A surface made of proline, alanine and methionine, bordered by a few charges, offers a binder few side chains to hydrogen-bond with. It has to be recognized largely by shape, while the charges at its edge are paired or left in water. This site on the antibiotic biosynthesis monooxygenase from Rhodobacterales posed that problem for an 80-residue minibinder. All structures and outcomes described here were computed, and none was measured.

Target sequence: MTQIAETVTFKLAADVTKEDFVNIMKGTESFVRNADGFVFRRLSAGDDGLWTDTVIWADMDCAQSAAAAFPKQDFAPAVMAAIAPDTVTMRHDAIHWTIGAS

Starting binder sequence: SEERYARRLARAVVANLGRVFRQRAPVKRRRGERLKLAEELRPIIGLFREAVADMRPANRALVEFPVSEWDRRVEEYRRQ

This is the structural model for those sequences.
């Protein structure tokens, strides 16, 4: 079984703070945590204002099902409204090696 | 504030309109692709209408206007 790294990058809308955005994205936790095949998630940002949302899925079917369902959730308008249009990229990469931290 | 949130929602709706209607492919190919994308986006645009349902009328209108423009453009395209 090959796990999948879903990596989404984007910039925030001009009037959205880091704190506001983190609070908005916390609203997605229950959906993501309970989605079939969920393994791990982290949300990070660089000093250049680029955000990265990383989710690890058990396989590609799980990743694709969650990606299809996400925009149809009640929290989706708030998430979409917080992200600058046309700045989003998404990749689904096969994971070949992982090391966990303690 | 409710108004700032409504303005962000409106911008997101407008961006979705742009994704559907900004393609530069030949008209026939663009029509089929646009209708398919519009049908996929319909439930998502509906969520924006629900998100503002309880807002003050002035703020709700900020989102309802671009949603109604989306509906109008899609229906016009179906008639072609």
């Amino acid at each position: 079984m090959t796990q999948i790294a879903e990596t989404v990058t984007f910039k925030l809308a001009a009037d959205v703070t880091k704190e506001d955005f983190v609070n908005i994205m916390k609203g997605t936790e229950s959906f993501v945590r309970n989605a079939d095949g969920f393994v791990f998630r982290r949300l990070s940002a660089g000093d250049d204002g680029l955000w990265t949302d990383t989710v690890i899925w058990a396989d590609m079917d799980c990743a694709q099902s969650a990606a299809a369902a996400f925009p149809k959730q009640d929290f989706a308008p708030a998430v979409m409204a917080a992200i600058a249009p046309d700045t989003v990229t998404m990749r689904h990469d096969a994971i070949h090696w992982t090391i966990g931290a303690s | 504030s409710e108004e700032r949130y409504a303005r962000r929602l409106a911008r997101a709706v407008v961006a979705n309109l742009g994704r559907v209607f900004r393609q530069r492919a030949p008209v026939k190919r663009r029509r089929g692709e646009r209708l398919k994308l519009a049908e996929e986006l319909r439930p998502i645009i509906g969520l924006f209408r629900e998100a503002v349902a309880d807002m003050r009328p002035a703020n709700r209108a900020l989102v309802e206007f671009p949603v109604s423009e989306w509906d109008r453009r899609v229906e016009e395209y179906r008639r072609q």

In the starting model, the binder's first helix placed Tyr5 against target Ala78, Leu9 against target Pro77 and Ala81, Ala12 against target Met80, and Ala15 against target Pro85. Binder Arg8 and Arg11 formed salt bridges with target Asp15. From the second helix, Ile44, Leu47 and Phe48 together covered target Pro71, Lys72, Pro77 and Met80. Each variant was compared with the working design, the best sequence up to that point.

## Variant 1: Ile44Met

Ile44Met was predicted to weaken binding greatly. Binder Ile44 had rested against target Pro71 and Met80, whereas the methionine variant could not be placed reliably. Trading a rigid, branched side chain for a longer, flexible one may have spoiled the fit among these particular neighbors.

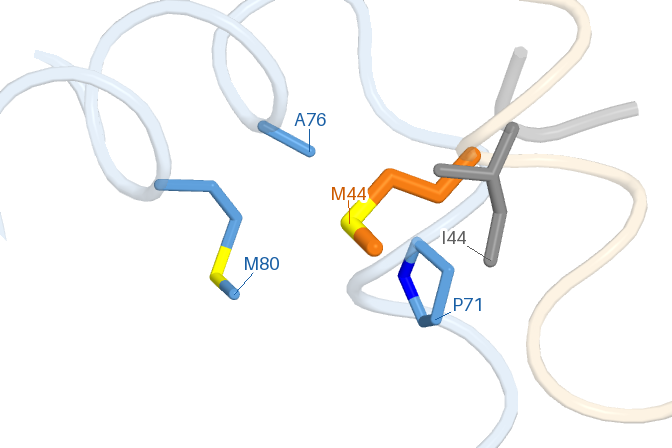
Ile44Met is shown with target Pro71, Ala76 and Met80, the old side chain in gray, the new in orange and the target residues in blue. Only one of the repeated predictions is pictured each time, with dashes for its possible hydrogen bonds; the discussion ignores those that don't recur across predictions.

## Variant 2: Leu9Tyr

With Leu9Tyr, the modelled interface deteriorated sharply. The leucine had packed from the first helix onto target Pro77 and Ala81, and without it no dependable binding mode emerged. A large ring with a polar hydroxyl probably suited this small nonpolar patch poorly.

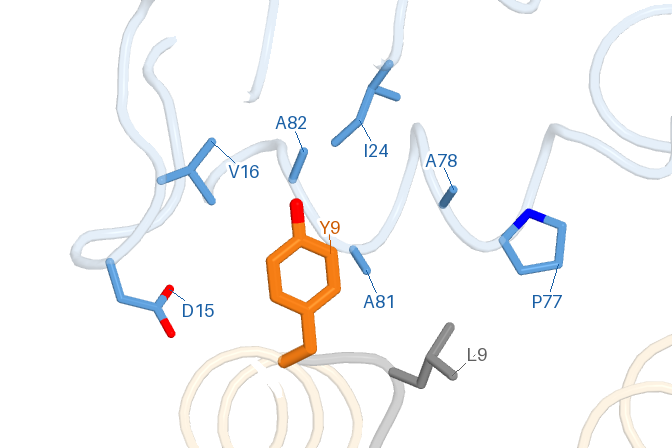
Leu9Tyr is overlaid on the earlier pose, with target Asp15, Val16, Ile24, Pro77, Ala78, Ala81 and Ala82.

## Variant 3: Leu9Val

Leu9Val was predicted to be strongly deleterious, leaving the binder's placement uncertain. Valine is nonpolar but shorter than leucine and less favorable in a helix, so it may have failed to reach target Pro77 and Ala81. Hydrophobicity alone appeared insufficient.

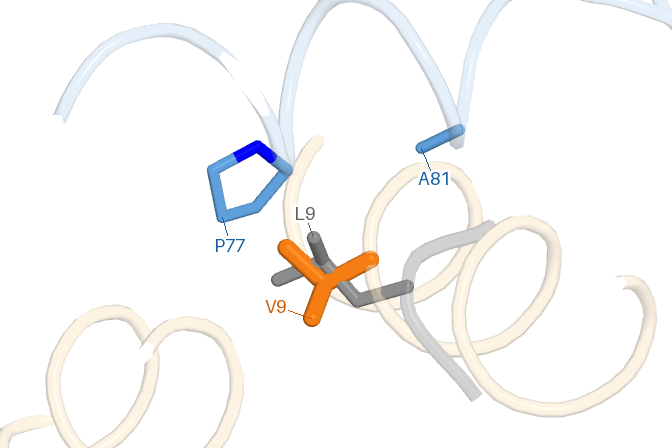
Leu9Val is superimposed on the earlier pose beside target Pro77 and Ala81.

## Variant 4: Pro43Gly

The modelled interface improved greatly with Pro43Gly, which entered the working design. Neither residue at this second-helix position made steady contact with the target, but contacts shifted elsewhere. Binder Arg8, Val20 and Glu40 gained packing against target Ala13, Pro71 and Lys72, respectively, while Tyr5 left target Ala78 and Arg8 lost target Asp15. Proline cannot donate a helical backbone hydrogen bond, so its removal plausibly let the helix settle differently.

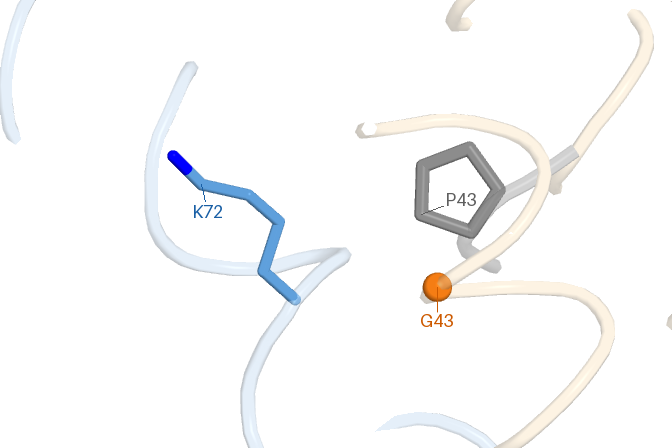
Pro43Gly is shown with target Lys72.

## Variant 5: Ile44Met with Gly43

Ile44Met, now on the Gly43 background, was again predicted to weaken binding severely. Isoleucine had contacted target Pro71, and methionine yielded no reliable complex. Removing the adjacent binder proline was evidently not enough to accommodate it.

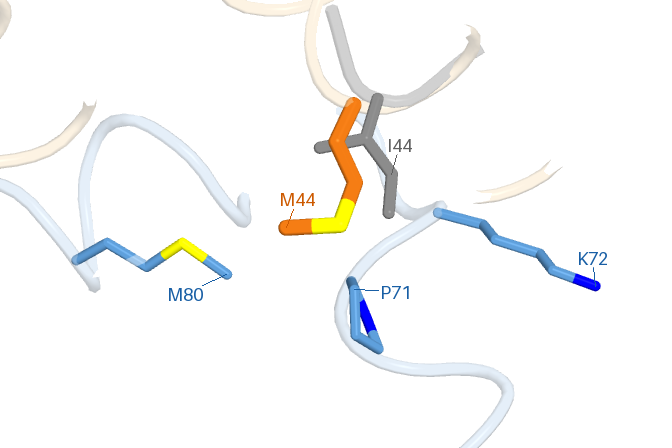
Ile44Met appears with target Pro71, Lys72 and Met80.

## Variant 6: Glu40Asp/Ile44Met/Leu47Ala

Glu40Asp/Ile44Met/Leu47Ala was predicted to be beneficial, and all three second-helix mutations were carried forward. Asp40 kept the packing against target Lys72 and added a salt bridge to it. Met44 lay against target Pro71, as isoleucine had, while Ala47 retained target Pro77 but gave up Lys72. Elsewhere, binder Phe48 gained target Met80 and Ala51 gained target Pro77, although Val20 lost target Pro71 and Lys36 approached the like charge of target Lys72.

The smaller side chains one turn to either side may have made room for methionine. No single mutation could be credited, but the comparison showed how much a residue's effect depended on its neighbors.

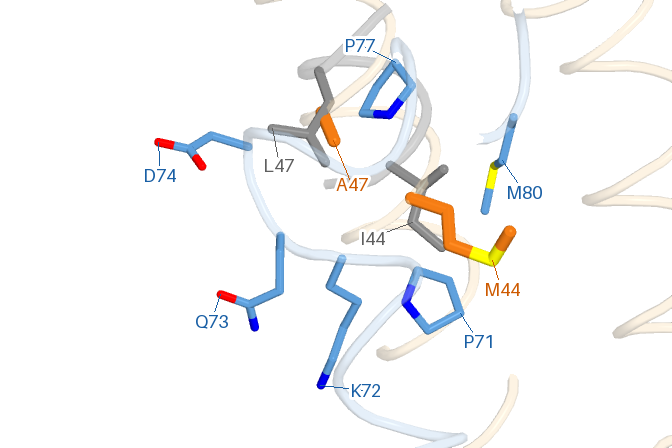
Leu47Ala and Ile44Met are shown with target Pro71, Lys72, Gln73, Asp74, Pro77 and Met80.

## Variant 7: Glu50Arg

Glu50Arg was predicted to strengthen binding and joined the working design. The glutamate, on the second helix, had no steady partner, whereas arginine formed a salt bridge with target Asp74. Its length and positive charge probably let it use an acidic group at the edge of the site.

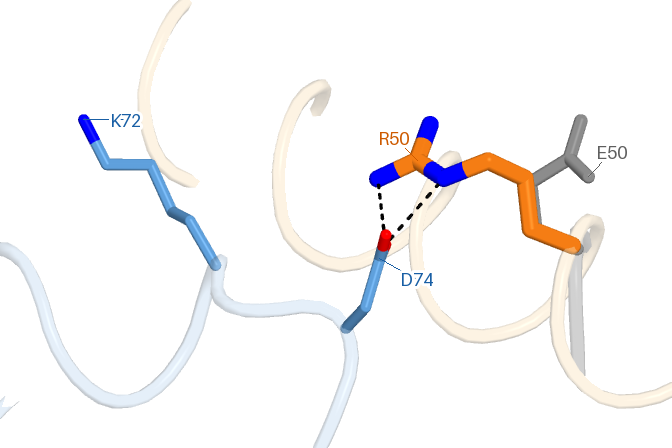
Glu50Arg is shown with target Lys72 and Asp74.

## Variant 8: Tyr5Glu/Leu9Gln/Asp40Ile

Under Tyr5Glu/Leu9Gln/Asp40Ile, the modelled interface deteriorated severely, and no trustworthy pose remained. Tyr5 had touched target Ala81, Leu9 had covered target Pro77 and Ala81, and Asp40 had paired with target Lys72. The mutations offered polar groups to a nonpolar patch and a hydrocarbon to a charge, and any of these mismatches could have contributed.

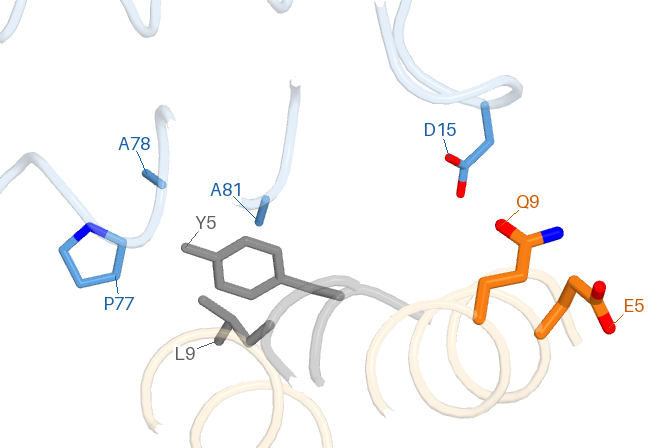
Leu9Gln and Tyr5Glu are overlaid on the earlier pose, with target Asp15, Pro77, Ala78 and Ala81.

## Variant 9: Arg4Ala

Arg4Ala was predicted to be neutral and was not retained. Arg4, on the first helix, had formed a salt bridge with target Asp15, which alanine only grazed. Binder Tyr5 meanwhile gained contact with target Ala78. Either the bridge contributed little or the new packing offset its loss.

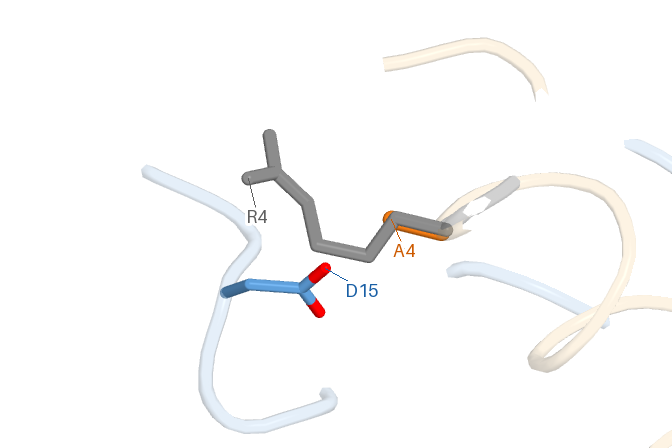
Arg4Ala is shown with target Asp15.

## Variant 10: Arg11Glu

Arg11Glu left predicted binding about the same, so the working design kept arginine. Its initial bridge to target Asp15 had already lapsed, and glutamate found no lasting contact either, which may explain why charge reversal was tolerated. Binder Arg8 lost its packing against target Val16 without evident cost.

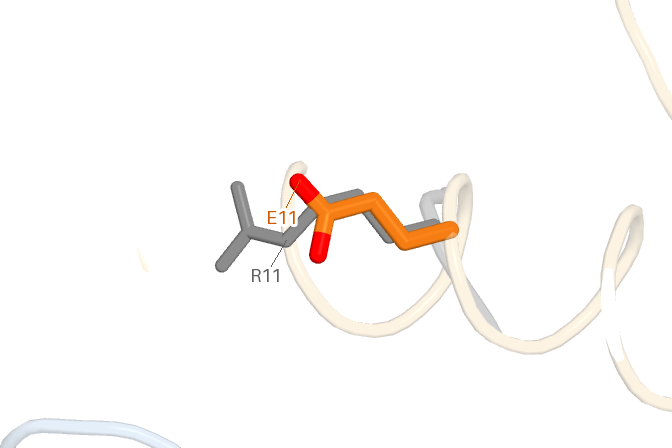
Arg11Glu is shown with no target residue near enough to draw.

## Variant 11: Asp40Gln

A large loss of binding was predicted for Asp40Gln, and the complex became uncertain. Aspartate had packed against target Lys72 and paired with its charge. Glutamine can form hydrogen bonds but is neutral, suggesting that the negative charge mattered, perhaps especially with binder Lys36 close to the same lysine.

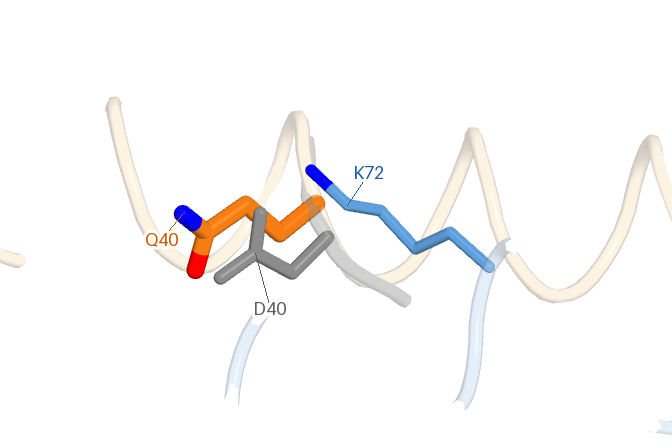
Asp40Gln is superimposed on the earlier pose beside target Lys72.

## Variant 12: Asp40Gly

Asp40Gly was predicted to be highly deleterious. The salt bridge to target Lys72 disappeared and the binder shifted, leaving Gly40 just brushing target Pro85. Binder Arg8 lost target Val16, and Lys36 moved away from target Lys72. The aspartate may therefore have helped fix the binder's position, although glycine could also have loosened the helix.

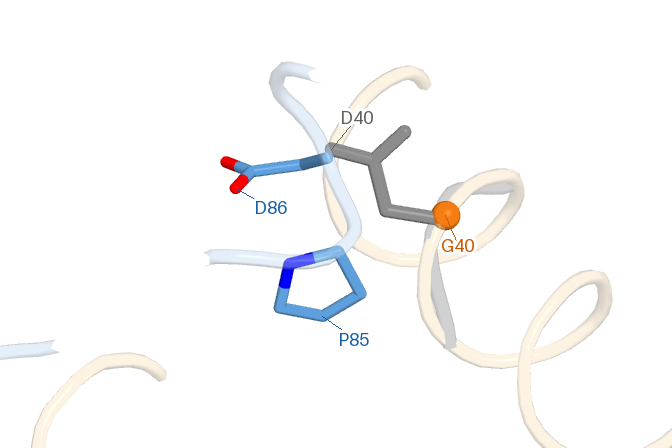
Asp40Gly is shown with the old binder overlaid on the new pose, beside target Pro85 and Asp86.

## Variant 13: Leu9Lys

Leu9Lys caused the modelled interface to deteriorate drastically. Leucine's contacts with target Pro77 and Ala81 gave way to an unresolved binding mode, plausibly because that patch offered nothing to compensate for burying a charge. Aromatic, shorter and charged replacements had all fared poorly here.

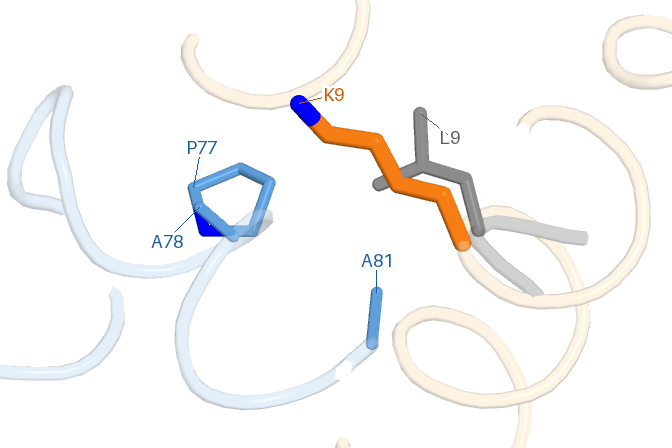
Leu9Lys is overlaid on the earlier pose with target Pro77, Ala78 and Ala81.

## Variant 14: Ala12Met/Ala47Tyr/Phe48Gly

Ala12Met/Ala47Tyr/Phe48Gly was predicted to weaken binding greatly, with no convincing placement of the binder. Ala12 had contacted target Met80, Ala47 target Pro77, and Phe48 both. Enlarging the alanines may have crowded the interface while deleting the ring left a gap, but these effects could not be separated.

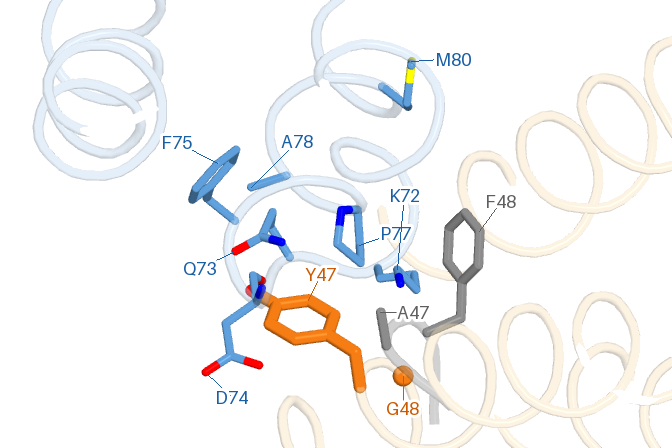
Ala47Tyr and Phe48Gly appear with target Lys72, Gln73, Asp74, Phe75, Pro77, Ala78 and Met80.

## Variant 15: Gly32Ser

The prediction for Gly32Ser was strongly deleterious. Gly32, in the second helix, had no steady target contact, yet serine left the pose in doubt. The contacts did not explain this result, though the binder's fold may have relied on glycine's small size or backbone freedom.

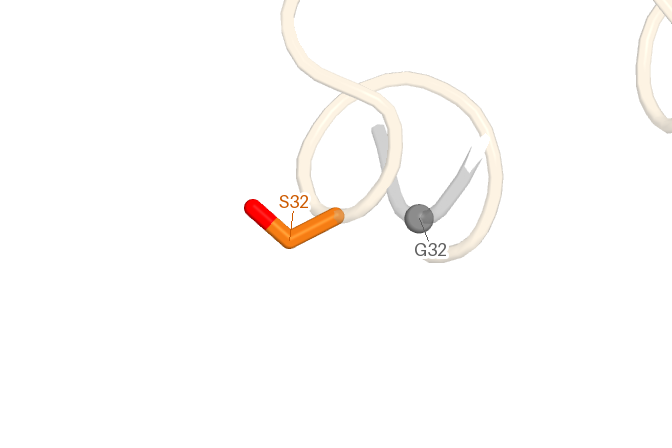
Gly32Ser is overlaid on the earlier pose, with no target residue close enough to draw.

## Variant 16: Met55Ser

With Met55Ser, the modelled interface deteriorated sharply and no reliable complex was found. This binder loop residue had no persistent target partner, so contacts again gave no explanation. Methionine may have supported packing within the binder that a small polar residue could not.

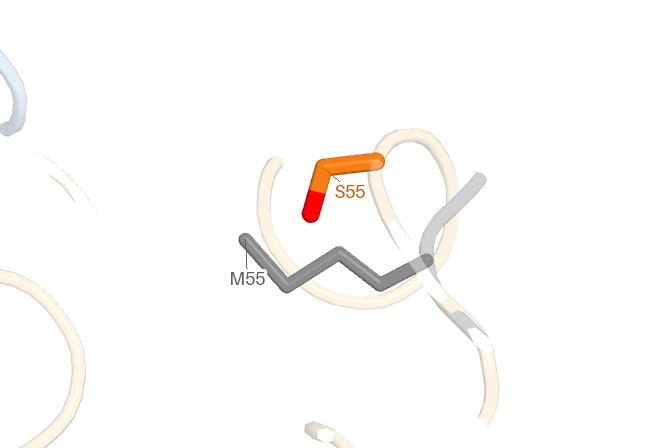
Met55Ser is superimposed on the earlier pose, with no target residue in drawing range.

## Variant 17: Arg8Asn/Ala15Ile/Met44Leu

Arg8Asn/Ala15Ile/Met44Leu was predicted to be severely deleterious and gave no dependable pose. Arg8 had bridged to target Asp15, packed against target Val16 and Ala81, and hydrogen-bonded to the backbone of that alanine. Ala15 had only grazed target Pro85, while Met44 had covered target Pro71 and Lys72. Short, neutral asparagine was unlikely to reproduce the arginine's interactions, but the other mutations may have shared responsibility.

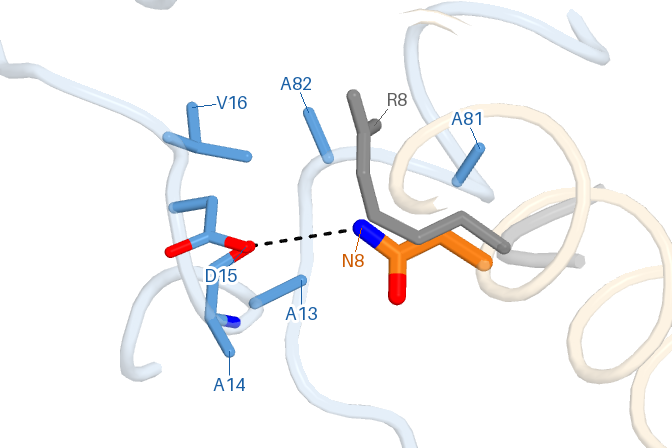
Arg8Asn is shown with target Ala13, Ala14, Asp15, Val16, Ala81 and Ala82.

## Variant 18: Phe48Val

Phe48Val was predicted to weaken binding. Valine kept the second-helix contact with target Pro77 but no longer reached target Met80. Binder Arg8 also lost its bridge to target Asp15, and Asp40 its packing against target Lys72. New contacts from Tyr5 to target Ala78, and from Ala47 and Arg50 to target Lys72, did not compensate. The ring's value probably lay in spanning two nonpolar residues.

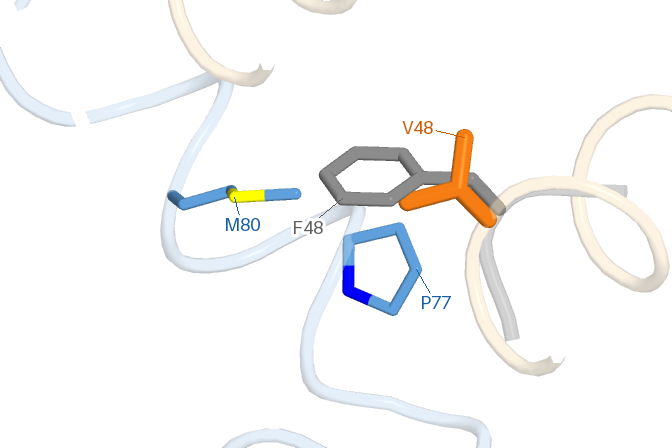
Phe48Val is shown with target Pro77 and Met80.

## What the target asked of a binder

The best design was variant 7, which carried Glu40Asp/Pro43Gly/Ile44Met/Leu47Ala/Glu50Arg. Its interface was modelled with confidence and was greatly improved over the start.

Final binder sequence: SEERYARRLARAVVANLGRVFRQRAPVKRRRGERLKLAEDLRGMIGAFRRAVADMRPANRALVEFPVSEWDRRVEEYRRQ

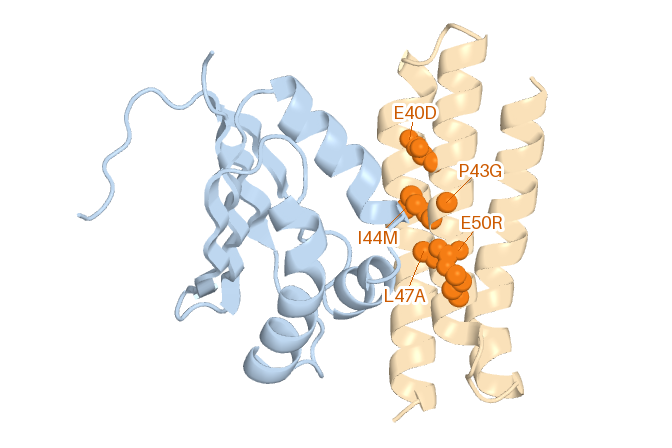
The final complex is shown with the target in pale blue, the binder in pale orange and the side chains that differ from the start as orange spheres.

The predictions favored a closely fitted nonpolar center, with binder Leu9 over target Pro77 and Ala81, Phe48 across target Pro77 and Met80, and alanines at binder positions 12 and 47. Binder position 44 supplied nonpolar packing against target Pro71, with methionine accepted only alongside Asp40 and Ala47. Around this center, the models favored complementary charges: binder Asp40 for target Lys72, Arg50 for target Asp74 and, less certainly, Arg8 for target Asp15. Binder Arg4 and Arg11 were each replaceable.

The predictions argued against changing the size or polarity of binder Leu9, shrinking Phe48 or removing the charge at position 40. They also favored glycine over proline at binder position 43 and the retention of Gly32 and Met55, suggesting that residues without steady target contacts helped hold the binding helices in place.